# Mutating a minibinder against a Geothrix hemerythrin family protein

Target, a hemerythrin family protein from Geothrix (possibly one domain of it): MWFSKQISAPEPKQPFFAWSSEEHSVGIRVFDQEHQRLVALMSQVHIALMEKHDRTLALERLEFLIAQARSHFDHEEGVMGNIEFAERDAHMAEHTALIEQANALLQKVQNGSLSALAISAFLKDWLSHMQILDRKYVATMRRHGLR

Starting minibinder, 94 residues: MLREDFLAYLGSLSPEDLEALARLFKNPGDPEWEALYRRIRRFADGEIGADADSEEYREFREEFYDYLKERHPDEFRYFLSSEYGEEFRRFARR

Predicted structure:
């Protein structure tokens, strides 16, 4: 029982941007909830592009995804500061790079220069960031009482 | 037929497009995916031969196809039938 049973409106099913706790969870509940929201927004970008063929909607969803990701990164960075996570500065640098890459992607999408495959591949990299890099903070956060 | 057509299609892709395809099937923490992606990066950087006729590149494409089919069968079927796979389907009709 997970995310798809909680959504209030039906969305067409596609396999590339669907939350899987086995694959995507980092094991910190508040951040997994934020990651689930980001994955849902990635799915909305994908559906707008591939199922609805609505590039304007896709751009709106992508802009919102970037804003939500920035808010999520701010939250992670704040918690890392509070627990004095040793690799915080390196993690923040990765977040900065990802936001810069997302803004550059957005410019290319606006001018029509990227395929749906290229956009989706980029979004997979964001998801990978959440999984690989974020695992580094888990032990420290758990020692400080986060679950 | 499908195998040979897809292997030829992979050989026709630019390094950028091949990388994007691999990233669509990104599976962090999976050593098989990680190894395949590192090889794509080395082909793109010219560290190993990226000639479509090279034995090394042919063997890579076979491994990549097997990975998609065996480790991601539902995603691969969706890819082949969806808009993602339209260029492949056009290629295969030649």
């Amino acid at each position: 029982m997970w995310f798809s049973k909680q959504i209030s409106a039906p969305e067409p099913k596609q396999p590339f941007f669907a939350w899987s706790s086995e694959e995507h969870s980092v094991g910190i509940r508040v951040f997994d909830q934020e990651h689930q929201r980001l994955v849902a927004l990635m799915s909305q970008v994908h559906i707008a592009l591939m199922e609805k063929h609505d590039r304007t909607l896709a751009l709106e969803r992508l802009e919102f995804l970037i804003a939500q990701a920035r808010s999520h990164f701010d939250h992670e960075e704040g918690v890392m500061g509070n627990i004095e996570f040793a690799e915080r500065d390196a993690h923040m640098a990765e977040h900065t790079a990802l936001i810069e890459q997302a803004n550059a992607l957005l410019q290319k999408v606006q001018n029509g220069s990227l395929s749906a495959l290229a956009i989706s591949a980029f979004l997979k990299d964001w998801l990978s960031h959440m999984q690989i890099l974020d695992r580094k903070y888990v032990a420290t956060m758990r020692r400080h009482g986060l679950r | 037929m499908l195998r040979e057509d897809f292997l030829a299609y992979l050989g026709s892709l630019s390094p950028e497009d091949l990388e994007a395809l691999a990233r669509l099937f990104k599976n962090p923490g999976d050593p098989e995916w990680e190894a395949l992606y590192r090889r794509i990066r080395r082909f793109a950087d010219g560290e190993i031969g990226a000639d479509a006729d090279s034995e090394e590149y042919r063997e890579f494409r076979e491994e990549f196809y097997d990975y998609l089919k065996e480790r991601h069968p539902d995603e691969f079927r969706y890819f082949l039938s969806s808009e993602y796979g339209e260029e492949f389907r056009r290629f295969a009709r030649r």

The site combines a target loop (Q14, P15, F16) with two helical stretches, one around M50 and one running from L117 to S128. Binder helix 2 lies against L117, A121 and F16, helix 5 covers the loop, and helix 6 reaches M50 and neighboring H53.

All structures and binding outcomes here are computed, not measured. Each mutant is built on the current lead, the best design so far, and compared with it. Mutations are always in the binder.

## 1. Y37K and E83R

In the presence of Y37K and E83R, predicted binding appears essentially unaffected. Position 37, in helix 3, has no stable target contact with either residue. In helix 6, E83 rests on target M50 and H53, whereas arginine keeps only H53. The binder shifts: its Y78 gains target P12 and K13, while its Y84 loses F16. These changes may cancel, and the starting design stays.

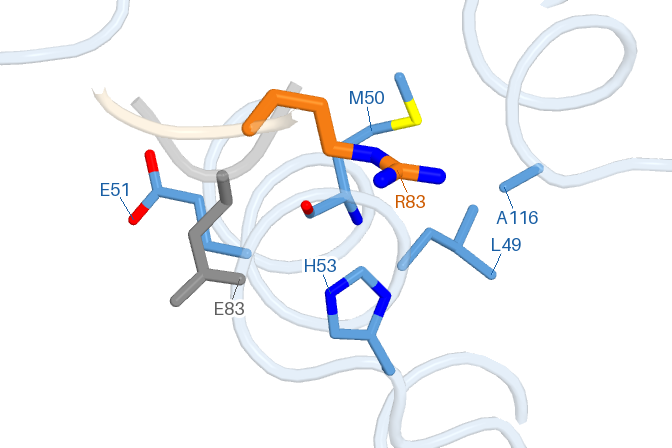
E83R near target M50 and H53, with the old binder overlaid on the new pose, the old side chain gray, the new one orange and target residues blue. Each close-up shows one of several predicted models, with close polar atoms joined by dashes; only those that persist from model to model count as bonds in the text.

## 2. A20R, L21M and K26F

Together, A20R, L21M and K26F strongly disfavor predicted binding. In the current lead, A20 and, marginally, L21 of helix 2 meet target L117, while loop residue K26 forms a salt bridge with target D125. The mutant cannot be placed reliably. Phenylalanine cannot supply that charge pair and arginine may crowd position 20, but the effects are inseparable.

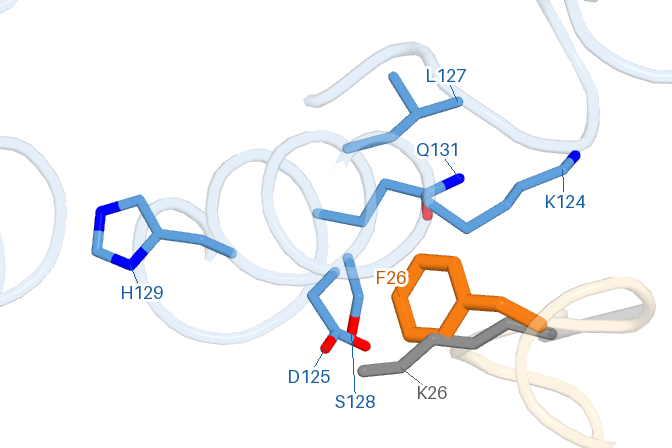
K26F overlaid on the earlier pose, near target K124, D125 and S128.

## 3. E34Y and E83R

For E34Y with E83R, the computed binding call is improved relative to the current lead. Position 34, in helix 3, stays off the interface. R83 now keeps both target M50 and H53 and adds a hydrogen bond to H53, as suits a long side chain with a polar tip. Binder A20 and L21 gain target A118 and L117, respectively, although K26 loses its salt bridge. E83R also appears in neutral mutant 1, so its value seems to depend on context. Both mutations carry forward.

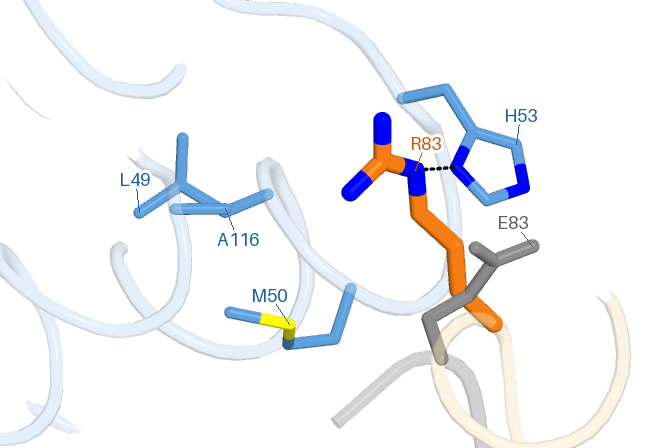
E83R beside target L49, M50, H53 and A116.

## 4. M1S and K26M

The predicted binding change for M1S with K26M is a large decrease. M1, at the binder's N-terminus, has no lasting target contact, and K26 now only grazes target K124 and D125. No dependable pose emerges. Removing a positive charge near D125 may matter, but such faint contacts do not explain so large a loss.

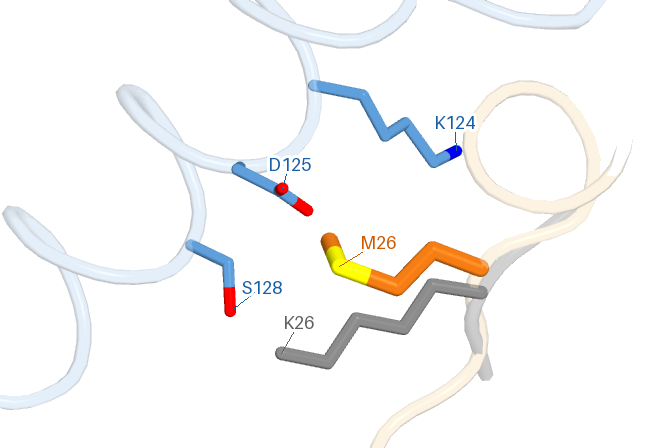
K26M overlaid on the earlier pose, near target K124, D125 and S128.

## 5. N27R, E75Q and R83Q

With N27R, E75Q and R83Q present, modelled binding appears about the same. Loop position 27 newly reaches target E23. Q75, in helix 5, keeps the glutamate's packing on target P15 and F16, and its amide hydrogen-bonds to the P15 backbone. Q83 preserves the arginine's contacts with M50 and H53, hydrogen bond included, suggesting that these need no positive charge. Binder K26 regains its salt bridge, but D17 loses a hydrogen bond to target S115. The current lead stays.

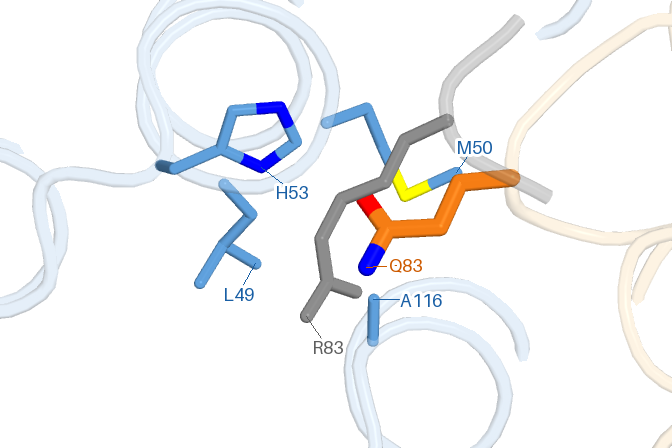
R83Q beside target L49, M50, H53 and A116.

## 6. K26M and R71K

The pair K26M and R71K disfavors binding in the model. M26 lies against target D125 and S128, which is more contact than the lysine has, but it cannot pair with the aspartate's charge. Position 71, in helix 4, remains away from the target. Binder D17, A20 and L21 lose their contacts with target S115, A118 and L117, which may outweigh gains at binder L24 and Y78. The mutant is dropped.

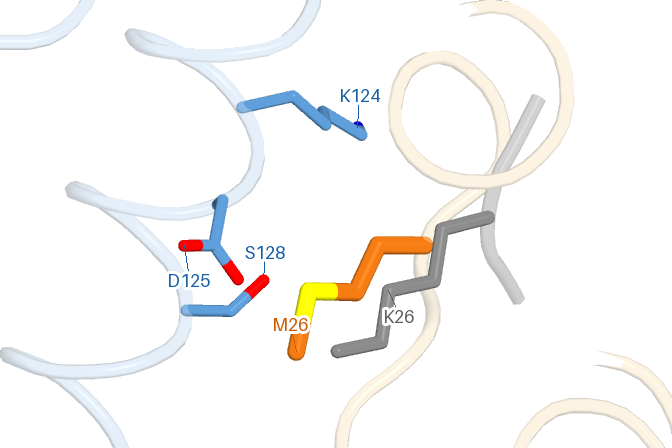
K26M beside target K124, D125 and S128.

## 7. R23K, Y78K and Y84M

For R23K, Y78K and Y84M, the predicted call is greatly weakened. In the current lead, R23 of helix 2 forms a salt bridge with target D125. Y78 of helix 5 covers target Q14, P15 and F16 and hydrogen-bonds to E51, while Y84 of helix 6 contacts M50 and L117. The mutant's placement is uncertain. Flexible side chains probably substitute poorly for two broad rings, though no single mutation can be blamed.

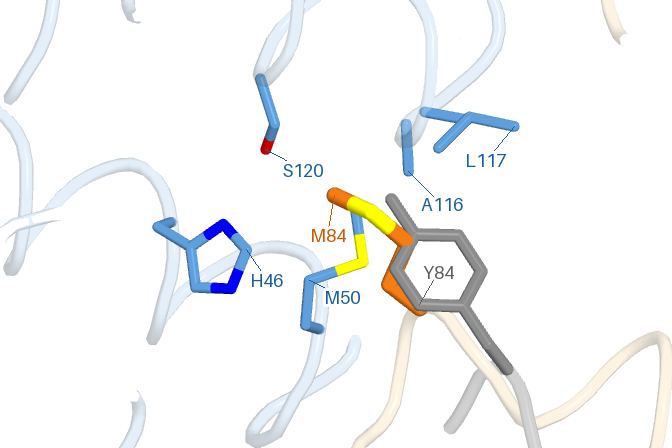
Y84M overlaid on the earlier pose, near target H46, M50, L117 and S120.

## 8. A20V and D74I

The computed binding change for A20V with D74I is a steep decrease. A20 sits against target L117 and A118, while D74, in helix 5, just brushes target P15. The mutant has no trustworthy pose. Both new side chains branch close to the backbone, which helices tolerate poorly, and valine may be too bulky for position 20.

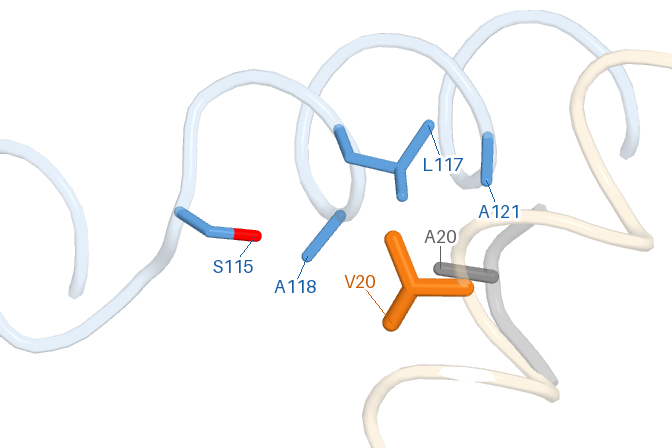
A20V overlaid on the earlier pose, near target S115, L117, A118 and A121.

## 9. E75W, Y78T and Y84F

In the presence of E75W, Y78T and Y84F, predicted binding appears greatly diminished, and no convincing complex forms. Tryptophan adds bulk where E75 meets target P15 and F16. Threonine removes the ring that covers the same loop, and phenylalanine lacks the hydroxyl with which Y84 can hydrogen-bond to the target's L117 backbone. Any of these could contribute.

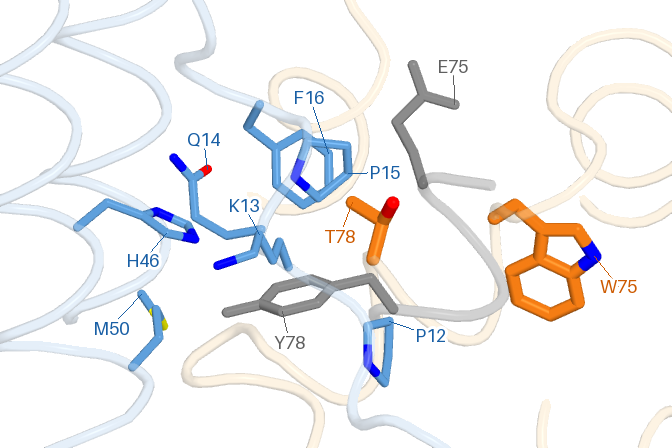
Y78T and E75W overlaid on the earlier pose, near target Q14, P15 and F16.

## 10. Y78S and R83T

Y78S with R83T strongly disfavors computed binding. Serine retains none of the tyrosine's contacts with the target loop or E51. T83 keeps target M50 but trades H53 for E51 and a hydrogen bond to H46. The binder moves, its F25 leaving target F16 and its E75 leaving P15. This suggests that the Y78 ring helps hold the binder on the loop, although both side chains shrink together.

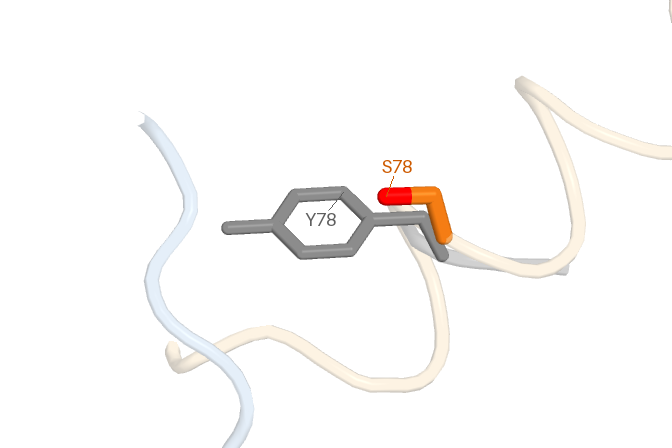
Y78S with the old binder overlaid on the new pose, and no target residue near enough to draw.

## 11. L21Q and K26R

For L21Q with K26R, the modelled call is much weakened, with no reliable pose. Glutamine puts a polar amide where L21 meets the hydrophobic target L117, a plausible cost. Arginine preserves the charge of K26, which only skims target K124 and D125, so keeping that charge is not enough in this mutant.

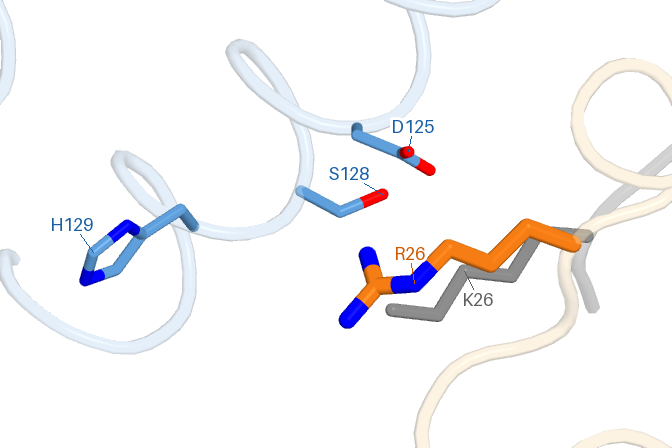
K26R near target D125, S128 and H129.

## 12. L13F and F43L

The predicted binding change for L13F with F43L is an increase. Loop residue L13 has no stable target contact, whereas phenylalanine just reaches target L117. Position 43, in helix 3, stays off the interface. Elsewhere, binder Y78, S81 and S82 gain target H46, P12 and M50, respectively. Repacking within the binder may help it sit more closely. Both mutations join the current lead.

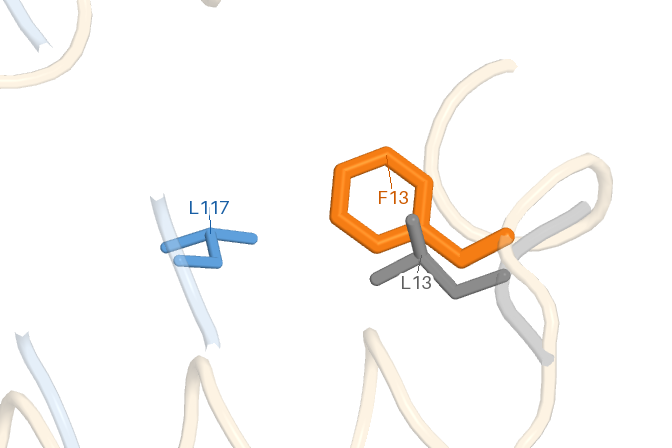
L13F near target L117.

## 13. L7I, I40A and R71K

With L7I, I40A and R71K present, computed binding appears enhanced. These positions, in helices 1, 3 and 4, have no persistent target contact before or after. Binder K26 recovers its salt bridge with target D125 and binder F79 gains target M50, while A20 loses A118. The effect is presumably indirect and cannot be assigned to one mutation. All three carry forward.

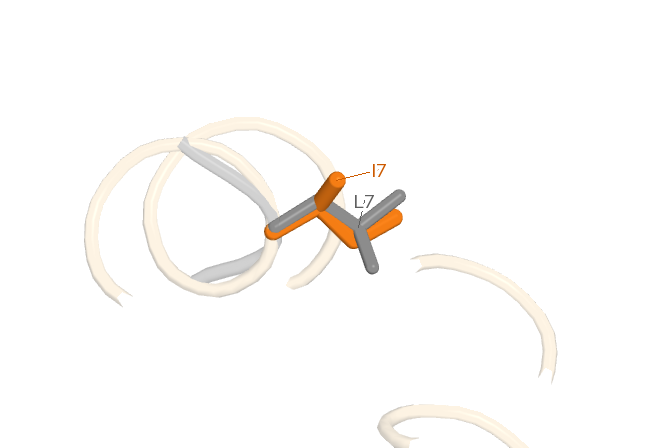
L7I, with no target residue near enough to draw.

## 14. A20Q and R83K

A20Q with R83K strongly disfavors predicted binding, leaving the pose unresolved. In the current lead, A20 meets target L117. R83 lies across target M50, H53 and A116, hydrogen-bonds to the L49 backbone and pairs its own backbone with that of M50. Lysine keeps the charge but lacks the broad guanidinium group. Glutamine, like arginine and valine earlier, may overfill position 20.

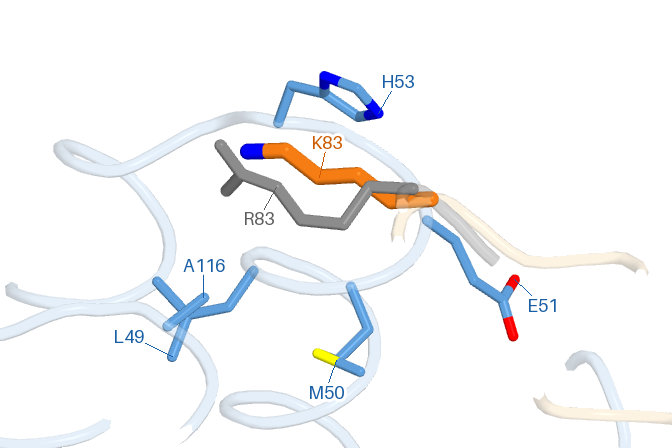
R83K overlaid on the earlier pose, near target L49, M50, H53 and A116.

## 15. H72K and F91H

For H72K with F91H, the computed call is essentially unchanged. Neither loop position 72 nor helix 6 position 91 engages the target with its old or new residue, consistent with the neutral result. The current lead stays.

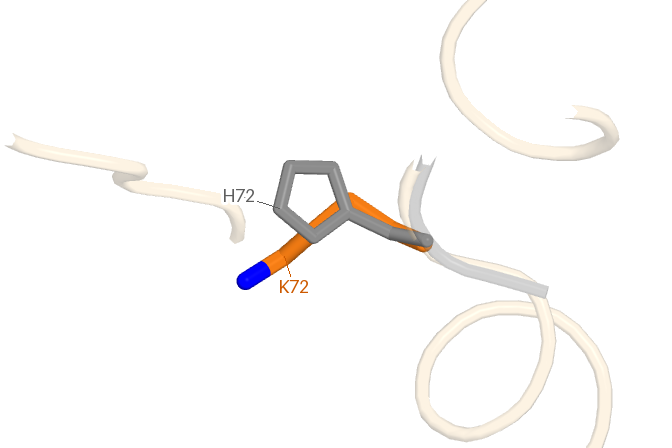
H72K, with no target residue near enough to draw.

## The best design and what this target wants

Mutant 13 is the overall best, with a confidently modelled interface and far better predicted binding than the start. It carries L7I, L13F, E34Y, I40A, F43L, R71K and E83R.

Final sequence: MLREDFIAYLGSFSPEDLEALARLFKNPGDPEWYALYRRARRLADGEIGADADSEEYREFREEFYDYLKEKHPDEFRYFLSSRYGEEFRRFARR

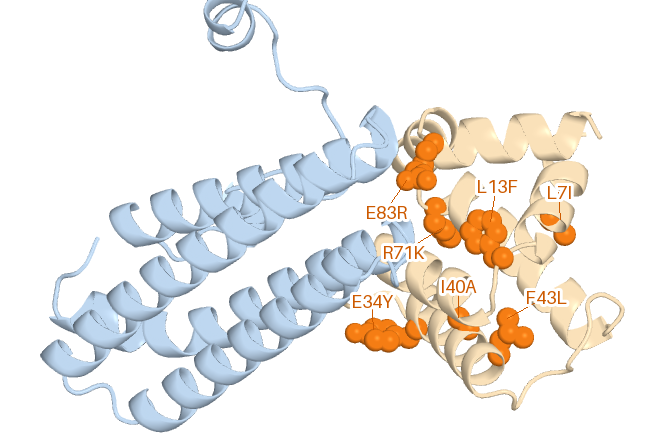
The final complex, with the target pale blue, the binder pale orange and side chains that differ from the start as orange spheres.

The predictions favor hydrophobic cover for three target residues. L117 is surrounded by binder F13, A20, L21, L24 and Y84. F16 is covered by binder L24, F25 and Y78, with E75 alongside, and M50 by binder F79, S82, R83 and Y84. Polar contacts complete the interface: binder R23 and K26 pair with target D125, binder D17 with target S115, and binder Y78 with target E51.

The predictions also favor a small residue at binder position 20, lysine at 26, tyrosines at 78 and 84, and a long polar side chain at 83. Arginine fills that last role, and glutamine appears tolerated there and at 75. Changes away from the interface are worth exploring, since every predicted gain includes at least one.

The computed results argue against enlarging A20, making L21 polar, replacing K26 or removing the Y78 ring. Because every mutant combines mutations, each of these preferences remains an inference.